Side-chain requirements for a nanobody against a Xylella fastidiosa FxLYD domain-containing protein

The target, an FxLYD domain-containing protein from Xylella fastidiosa or possibly one domain of it, has the sequence MGIYEIDFRSISFHGFSTVASAQQNELVRVENLSTVESTTPQVPDITGNVINIANKKLRHVTVEFNLYDEQNNLVGNAIDVVTNLEPNGKWKFKATTTTPYQRFKLTNVEAYLE

The starting binder is a nanobody of 118 residues with the sequence EVQLVESGGGLVQPGGSLRLSCAASGYTSSIRAMGWYRQAPGKGREFVAAINSRGNTLYADSVKGRFTISRDNSKNTVYLQMNSLRAEDTAVYYCAARTGGIDIRWYWGQGTQVTVSS

A model of the two together, with the target as the first chain:
Amino acid sequence: MGIYEIDFRSISFHGFSTVASAQQNELVRVENLSTVESTTPQVPDITGNVINIANKKLRHVTVEFNLYDEQNNLVGNAIDVVTNLEPNGKWKFKATTTTPYQRFKLTNVEAYLE
Amino acid sequence: EVQLVESGGGLVQPGGSLRLSCAASGYTSSIRAMGWYRQAPGKGREFVAAINSRGNTLYADSVKGRFTISRDNSKNTVYLQMNSLRAEDTAVYYCAARTGGIDIRWYWGQGTQVTVSS
């Protein structure tokens, strides 16, 4: 897996109660992380898939990436959101940013049950 | 596994022109963007211009209209045409190359000095 990390402890469940992040890691699977060139040369878009594995509709799903400079300082985020992700559905996300970066890291995947 | 060699720097009078070149070698098929950064004494490194594999370009506001980035047919060499040079353009100019995919890598040249002085 190159220089990115997936931290499933950052996956959050937002609903009527707060539950330990380990249970929320069972709502979605993130796969095929990559980048694609954008119209801004030094700011490629971050792409990938989120699969709903919960057997229930997810009202909202958010992916969030931290962006780092050469000195490993946090310089911004890239985020994408979808609504109404059906059971077993696949969301092909594209997180965009205008902030130049050297490395990225998936830091949060939020999923809300219906 | 990508090497970048800059050339074309030198001493020039204000209002003059220079053309920088940067040749990439090694595993160049992995490169998705190339560009130029510069660093003046006592300052941080700043972005100058870039071009990606789609042909899109980006320029720092301070150089728009004066500098032009381009590349050769092989796409392994990029150029920076610098016109209407000013004293504040004095810096070491670094070529940079970036890969794509999930394992983004950055490669840097050794730099070439540009001095604008009367």

The site combines strand residues of the target, including Ser34, Thr35 and Gln102 to Leu106, with loop residues, notably Leu33, the stretch from Glu37 to Gln42, Pro44 and Glu70. The nanobody approaches it with all three complementarity-determining regions (CDRs) and part of its framework, where Arg45 forms a salt bridge with target Glu70. Nanobody residues are numbered sequentially rather than by an antibody scheme.

All structures, and all effects of mutation, are inferred from computation rather than measured. Each variant carries one new mutation and is compared with the parent, the best design up to that point.

The Leu58→Tyr variant should, by prediction, bind the target less tightly than the parent. Leu58, in CDR2, rests against target Pro41. Tyrosine reaches Gln42 as well, but the binder shifts, and its Arg98 acquires contacts with target Gln42 and Val43. The rigid ring may fit only at the price of a less favorable pose.

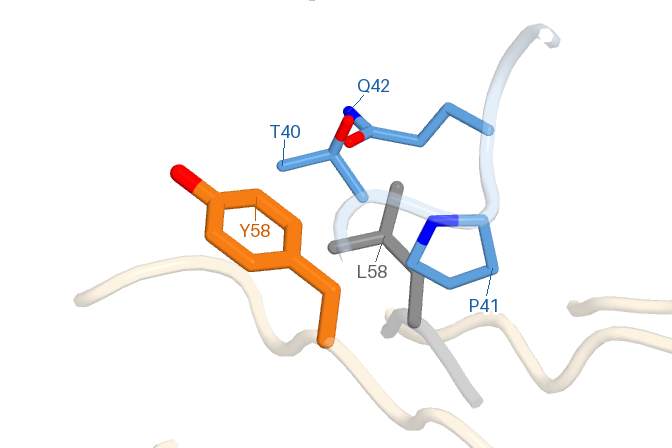
Leu58→Tyr beside target Thr40, Pro41 and Gln42, with the old side chain gray, the new one orange and target residues blue, as in all close-ups. These views use one predicted model apiece and draw its polar contacts as dashes; the text counts only contacts that most of the models share.

If the binder is edited by Arg98→Lys, it is expected to bind much less strongly. Arg98, in CDR3, forms a salt bridge with target Glu37, donates a hydrogen bond to the Pro41 backbone and lies against Pro44. With lysine, no reliable pose is obtained. Positive charge alone seems insufficient, perhaps because only arginine's broad guanidinium group can serve both polar partners.

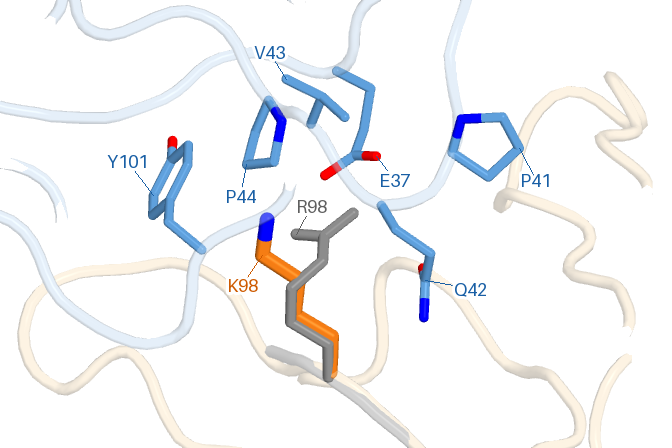
Arg98→Lys laid onto the parent's pose, with target Glu37, Pro41 to Pro44 and Tyr101.

Applied to CDR2, Ser53→Asn is predicted to be neutral for binding. The serine only grazes target Glu37, and asparagine makes no persistent contact, so there is apparently little to lose in this exchange.

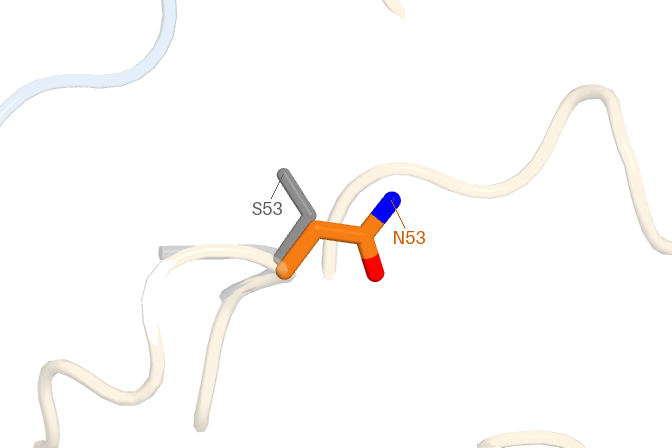
Ser53→Asn with the parent laid onto the new pose, and no target residue near enough to draw.

With Thr57→Ile, the modelled binder may well bind much as before. Both side chains at this CDR2 position merely brush target Pro41. Binder Ile104 loses its contact with target Phe104, without evident cost.

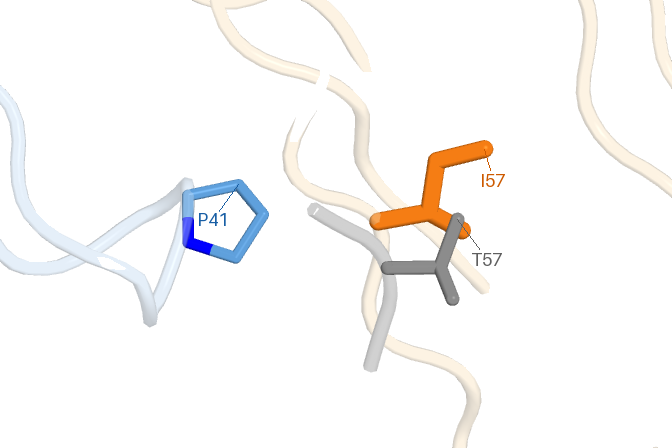
Thr57→Ile beside target Pro41.

Here Arg32→His, in CDR1, is examined, and predicted binding is diminished by it. Both residues lie against target Glu37, so the contacts do not explain the decline. Histidine is shorter and mostly uncharged at neutral pH, however, and may complement the acidic side chain less well.

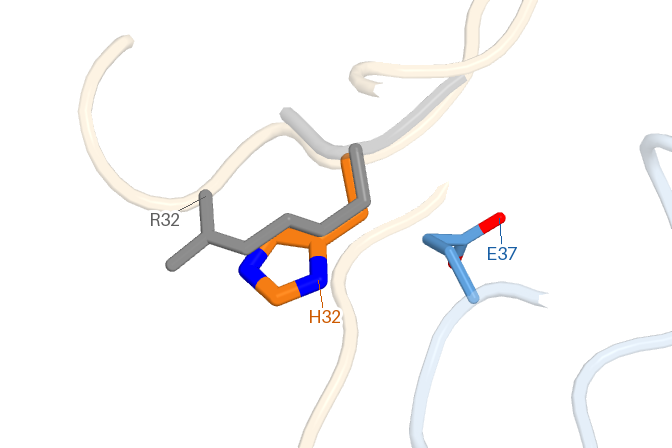
Arg32→His beside target Glu37.

Bearing Arg32→Lys instead, the binder has essentially unchanged computed affinity. Lysine keeps the contact with target Glu37 and, like arginine, is long and positively charged. The exchange that is so costly at position 98 is thus tolerated here, although the parent keeps its arginine.

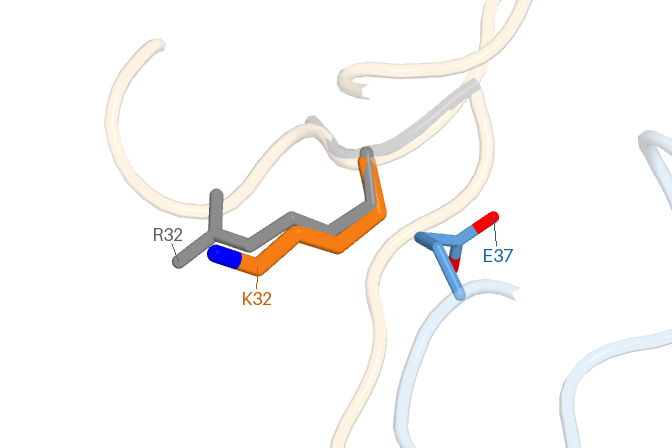
Arg32→Lys beside target Glu37.

The Arg98→Trp variant is expected to bind far less tightly than the parent. Tryptophan has a large flat surface that could suit prolines, but it cannot replace the salt bridge to target Glu37, and the complex has no dependable predicted arrangement.

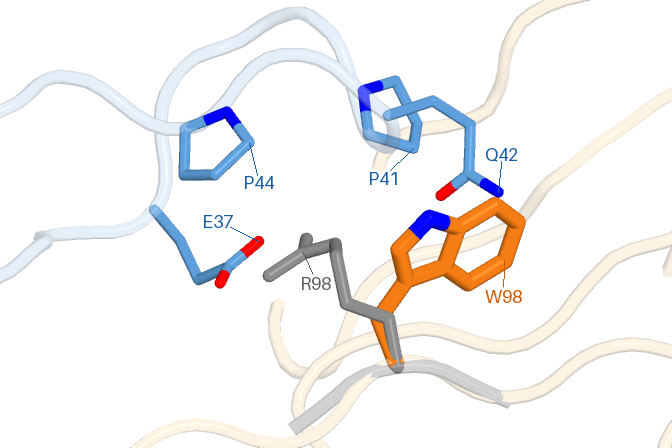
Arg98→Trp laid onto the parent's pose, with target Glu37, Pro41, Gln42 and Pro44.

If the mutation is Arg32→Tyr, the binder is predicted to bind much less strongly. The contact with target Glu37 disappears, the tyrosine finds no steady partner, and the pose moves. Together, the variants at position 32 suggest that a flexible cation suits the neighborhood of Glu37 better than a ring.

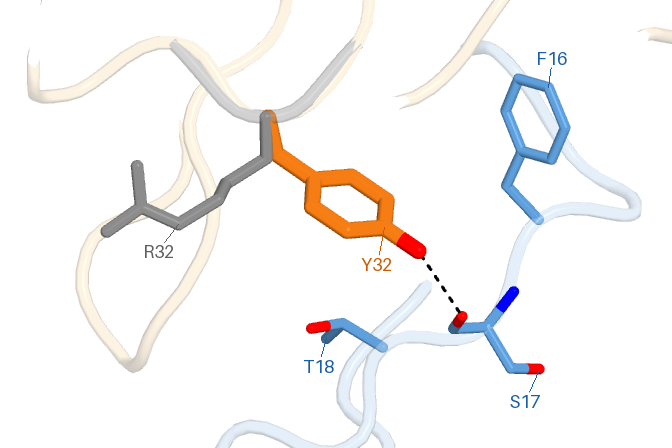
Arg32→Tyr with the parent laid onto the new pose, near target Phe16, Ser17 and Thr18.

The mutation Asn52→Thr is predicted to be highly detrimental. Asn52, in CDR2, hydrogen-bonds to the backbone of target Ser38 and sits against Pro41. The threonine variant cannot be placed with confidence. Although threonine is also polar, its shorter, branched side chain probably cannot reproduce the geometry of the amide.

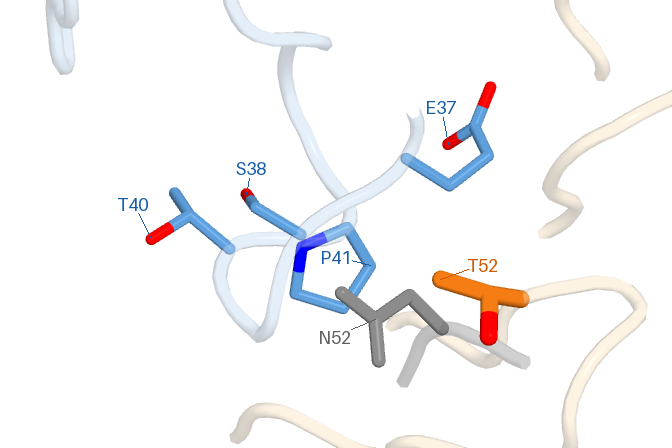
Asn52→Thr with target Glu37, Ser38, Thr40 and Pro41.

With Leu58→Met, predicted binding stays about as it was. Methionine preserves leucine's contact with target Pro41 and also touches Thr40. A flexible nonpolar chain appears to fit, but the extra contact brings no clear benefit and the mutation is not kept.

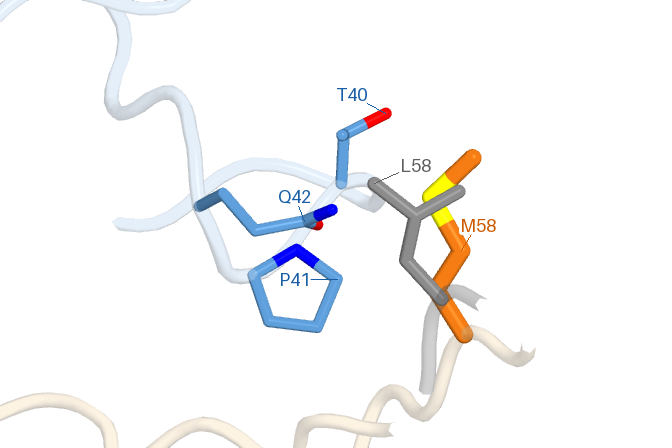
Leu58→Met beside target Thr40, Pro41 and Gln42.

The next mutation is Ile102→Tyr, in CDR3, and computed binding is enhanced by it. Isoleucine lies against target Tyr4, Leu33 and Ser34, whereas tyrosine retains the first two and gives up Ser34. The contacts alone do not account for the gain, though a broad ring may cover this largely hydrophobic patch better. This variant becomes the parent.

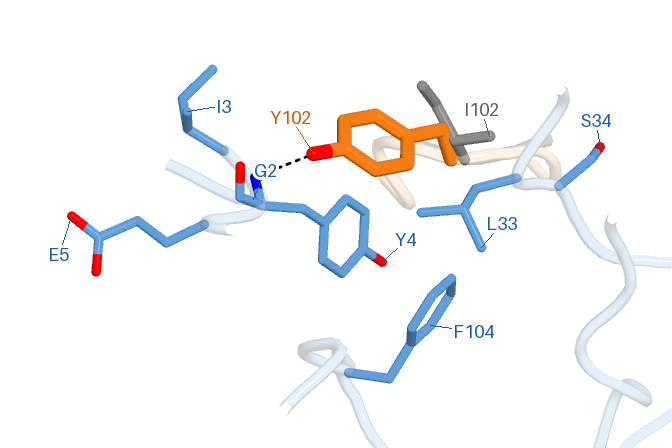
Ile102→Tyr with target Gly2 to Glu5, Leu33, Ser34 and Phe104.

Bearing Gly100→Glu, the new parent is predicted to bind far more weakly. Gly100, in CDR3, is only in marginal contact with target Thr35. Glutamate does no more than skim Ser34 and Thr35, and the binder is displaced. The loop may need glycine's small size or flexibility, and an added negative charge could also be unfavorable at a site containing Glu37.

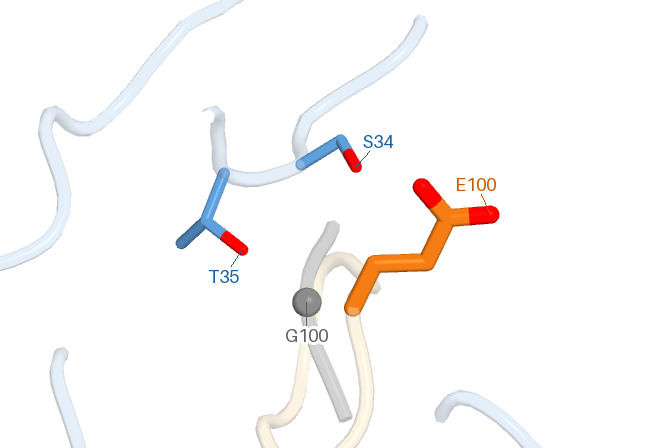
Gly100→Glu with the parent laid onto the new pose, beside target Ser34 and Thr35.

The Trp106→Leu variant should bind much less tightly, according to the prediction. In the parent, this CDR3 tryptophan lies against target Gln102 and hydrogen-bonds to both its backbone and its side chain. Leucine offers less surface and no side-chain hydrogen-bond donor, which may be why no credible pose emerges.

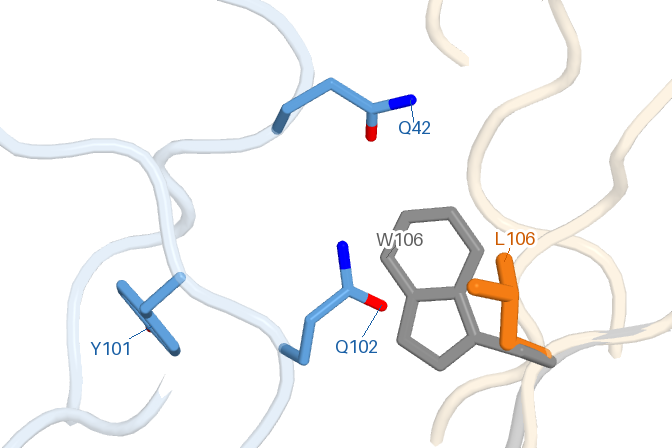
Trp106→Leu laid onto the parent's pose, with target Gln42, Tyr101 and Gln102.

If CDR3 is edited by Gly101→Ala, binding is expected to be much weaker. The backbone hydrogen bond to target Thr35 survives, and another joins the two main chains. Elsewhere, binder Ala50, Ile104 and Trp106 gain packing contacts, but Arg45 loses its salt bridge with target Glu70, Asn52 a hydrogen bond to Glu37, and Arg54 its contact with Ser38. The added methyl group seems to disturb the wider fit, trading polar interactions for packing that does not compensate.

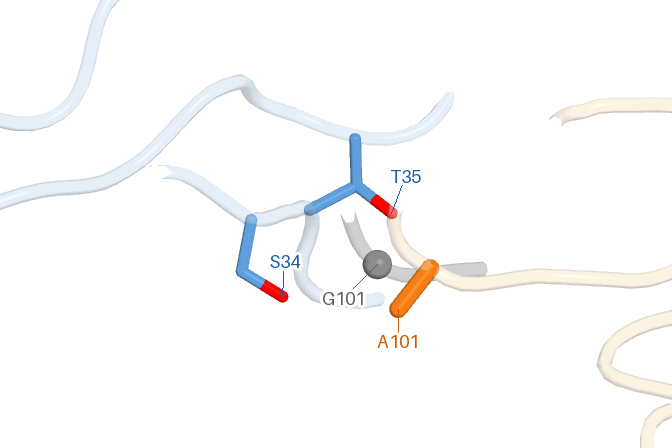
Gly101→Ala beside target Ser34 and Thr35.

Applied to the same parent, Leu58→Glu is predicted to be beneficial. Leucine here touches target Thr40 and Pro41. Glutamate keeps both contacts, extends to Gln42 and hydrogen-bonds to its backbone and side chain. Among other adjustments, binder Phe47 meets Gln42, and Arg98 exchanges a hydrogen bond to Gln42 for one to the Pro41 backbone. The new bonds from glutamate plausibly explain the gain, since neither tyrosine nor methionine formed them on the earlier parent. Glu58 is carried forward alongside Tyr102.

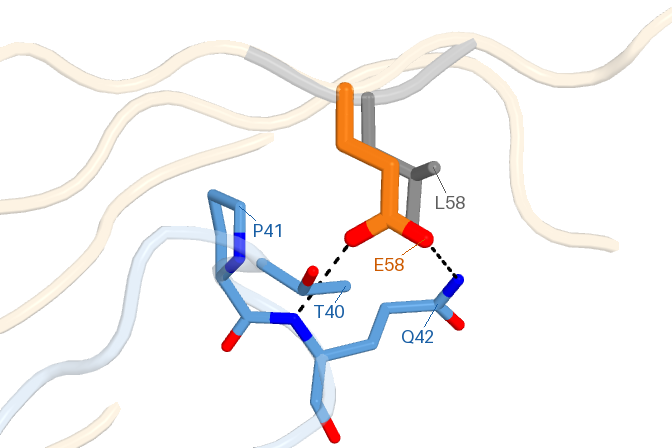
Leu58→Glu beside target Thr40, Pro41 and Gln42.

With Asn52→His, the modelled binder may well bind far less avidly. In this parent the asparagine hydrogen-bonds to target Glu37 as well as the Ser38 backbone, and packs against Glu37 and Pro41. Histidine, like threonine, leaves the pose unresolved. That both a branched and a bulkier polar residue fare poorly suggests a close requirement for the amide's size and shape.

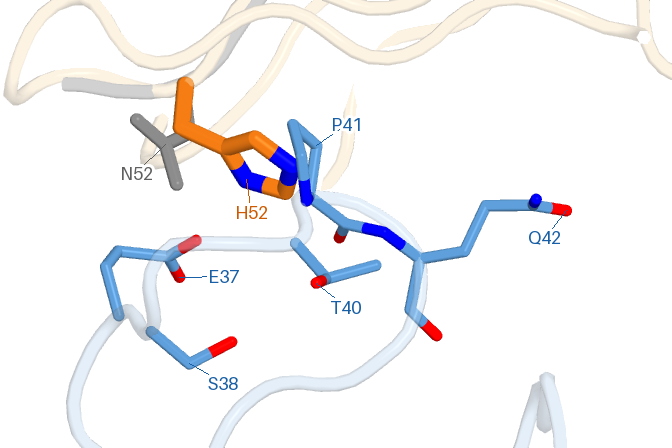
Asn52→His laid onto the parent's pose, with target Glu37, Ser38 and Thr40 to Gln42.

In the case of Ser53→Arg, predicted binding is reduced. Although the serine is just within reach of target Glu37, arginine forms no salt bridge or other lasting contact. Binder Glu58 loses its packing against target Gln42, while Arg98 gains a hydrogen bond to that residue's backbone and Ile104 meets Pro44. The cause is unclear, but proximity to an acid evidently does not guarantee that a new cation will pair with it.

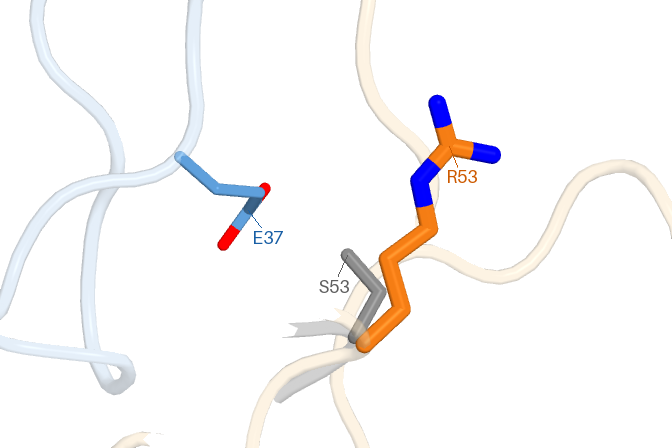
Ser53→Arg near target Glu37.

Bearing Arg98→Asp, the binder has much lower computed affinity. The short, negative aspartate would be expected to repel target Glu37 and cannot donate the hydrogen bond to the Pro41 backbone. As with lysine and tryptophan, no trustworthy pose is found, which points to a need for arginine's charge, reach and donors together.

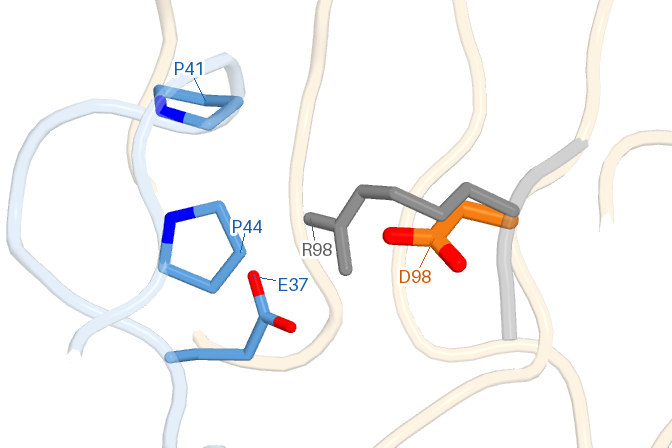
Arg98→Asp laid onto the parent's pose, with target Glu37, Pro41 and Pro44.

The Ala33→Tyr variant is expected to bind more tightly than the parent. Alanine, in CDR1, scarcely reaches target Glu37, whereas tyrosine lies against Pro41 and Gln42. Aromatic rings pack well on proline, and this one probably fills space left vacant by alanine. Binder Arg54 gains contact with target Ser38, and Tyr102 a hydrogen bond to the Leu106 backbone. These changes appear to outweigh the loss of the Asn52 hydrogen bond to Glu37 and of packing by Ala50 on Pro41 and Glu58 on Thr40. The mutation is retained.

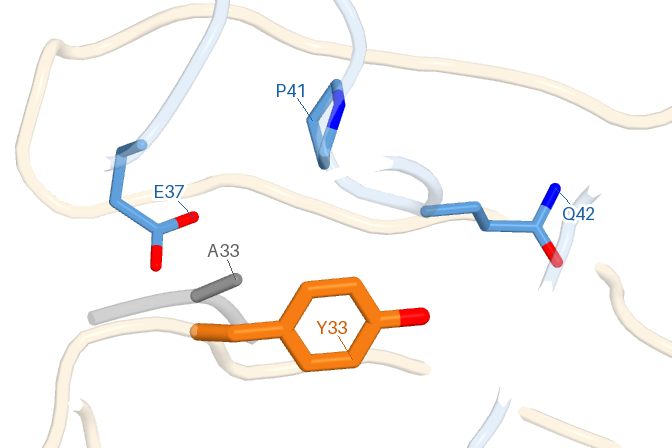
Ala33→Tyr with target Glu37, Pro41 and Gln42.

The best design overall therefore combines Ala33→Tyr, Leu58→Glu and Ile102→Tyr. Its interface is modelled with confidence, and it is predicted to bind far better than the starting nanobody. Its sequence is EVQLVESGGGLVQPGGSLRLSCAASGYTSSIRYMGWYRQAPGKGREFVAAINSRGNTEYADSVKGRFTISRDNSKNTVYLQMNSLRAEDTAVYYCAARTGGYDIRWYWGQGTQVTVSS

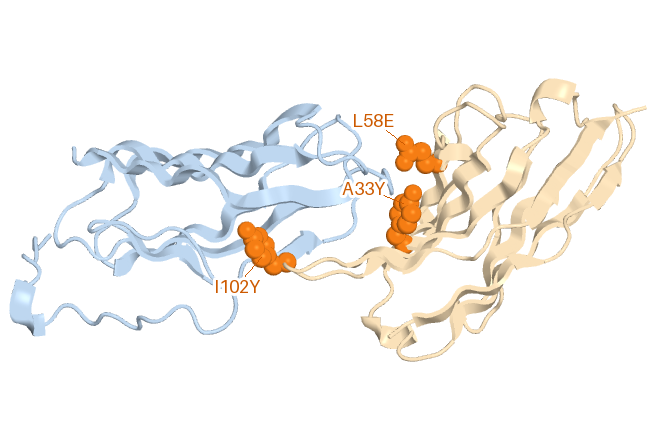
The final complex, with the target pale blue, the binder pale orange and the side chains that differ from the start as orange spheres.

The predictions favor a binder that engages the target loop from Glu37 to Gln42 with well-placed polar groups and close packing. Around target Glu37, they favor arginine at binder position 98, arginine or lysine at 32, and asparagine at 52 to reach the Ser38 backbone. Target Pro41 and Gln42 are best served by tyrosine at 33 and a hydrogen-bonding glutamate at 58. In CDR3, they favor tyrosine at 102, which finally rests on target Leu33 and Phe104, tryptophan at 106 against Gln102, and glycines at 100 and 101 beside Thr35. Binder Arg45, Phe47, Arg54, Asn56 and Ile104 also contact the target, but their requirements remain untested.

The same predictions argue against replacing Arg98, Asn52 or Trp106, adding side chains to the two glycines, placing a ring at 32 or tyrosine at 58, and introducing arginine at 53. Asparagine at 53, isoleucine at 57 and methionine at 58 appear tolerated but offer no advantage.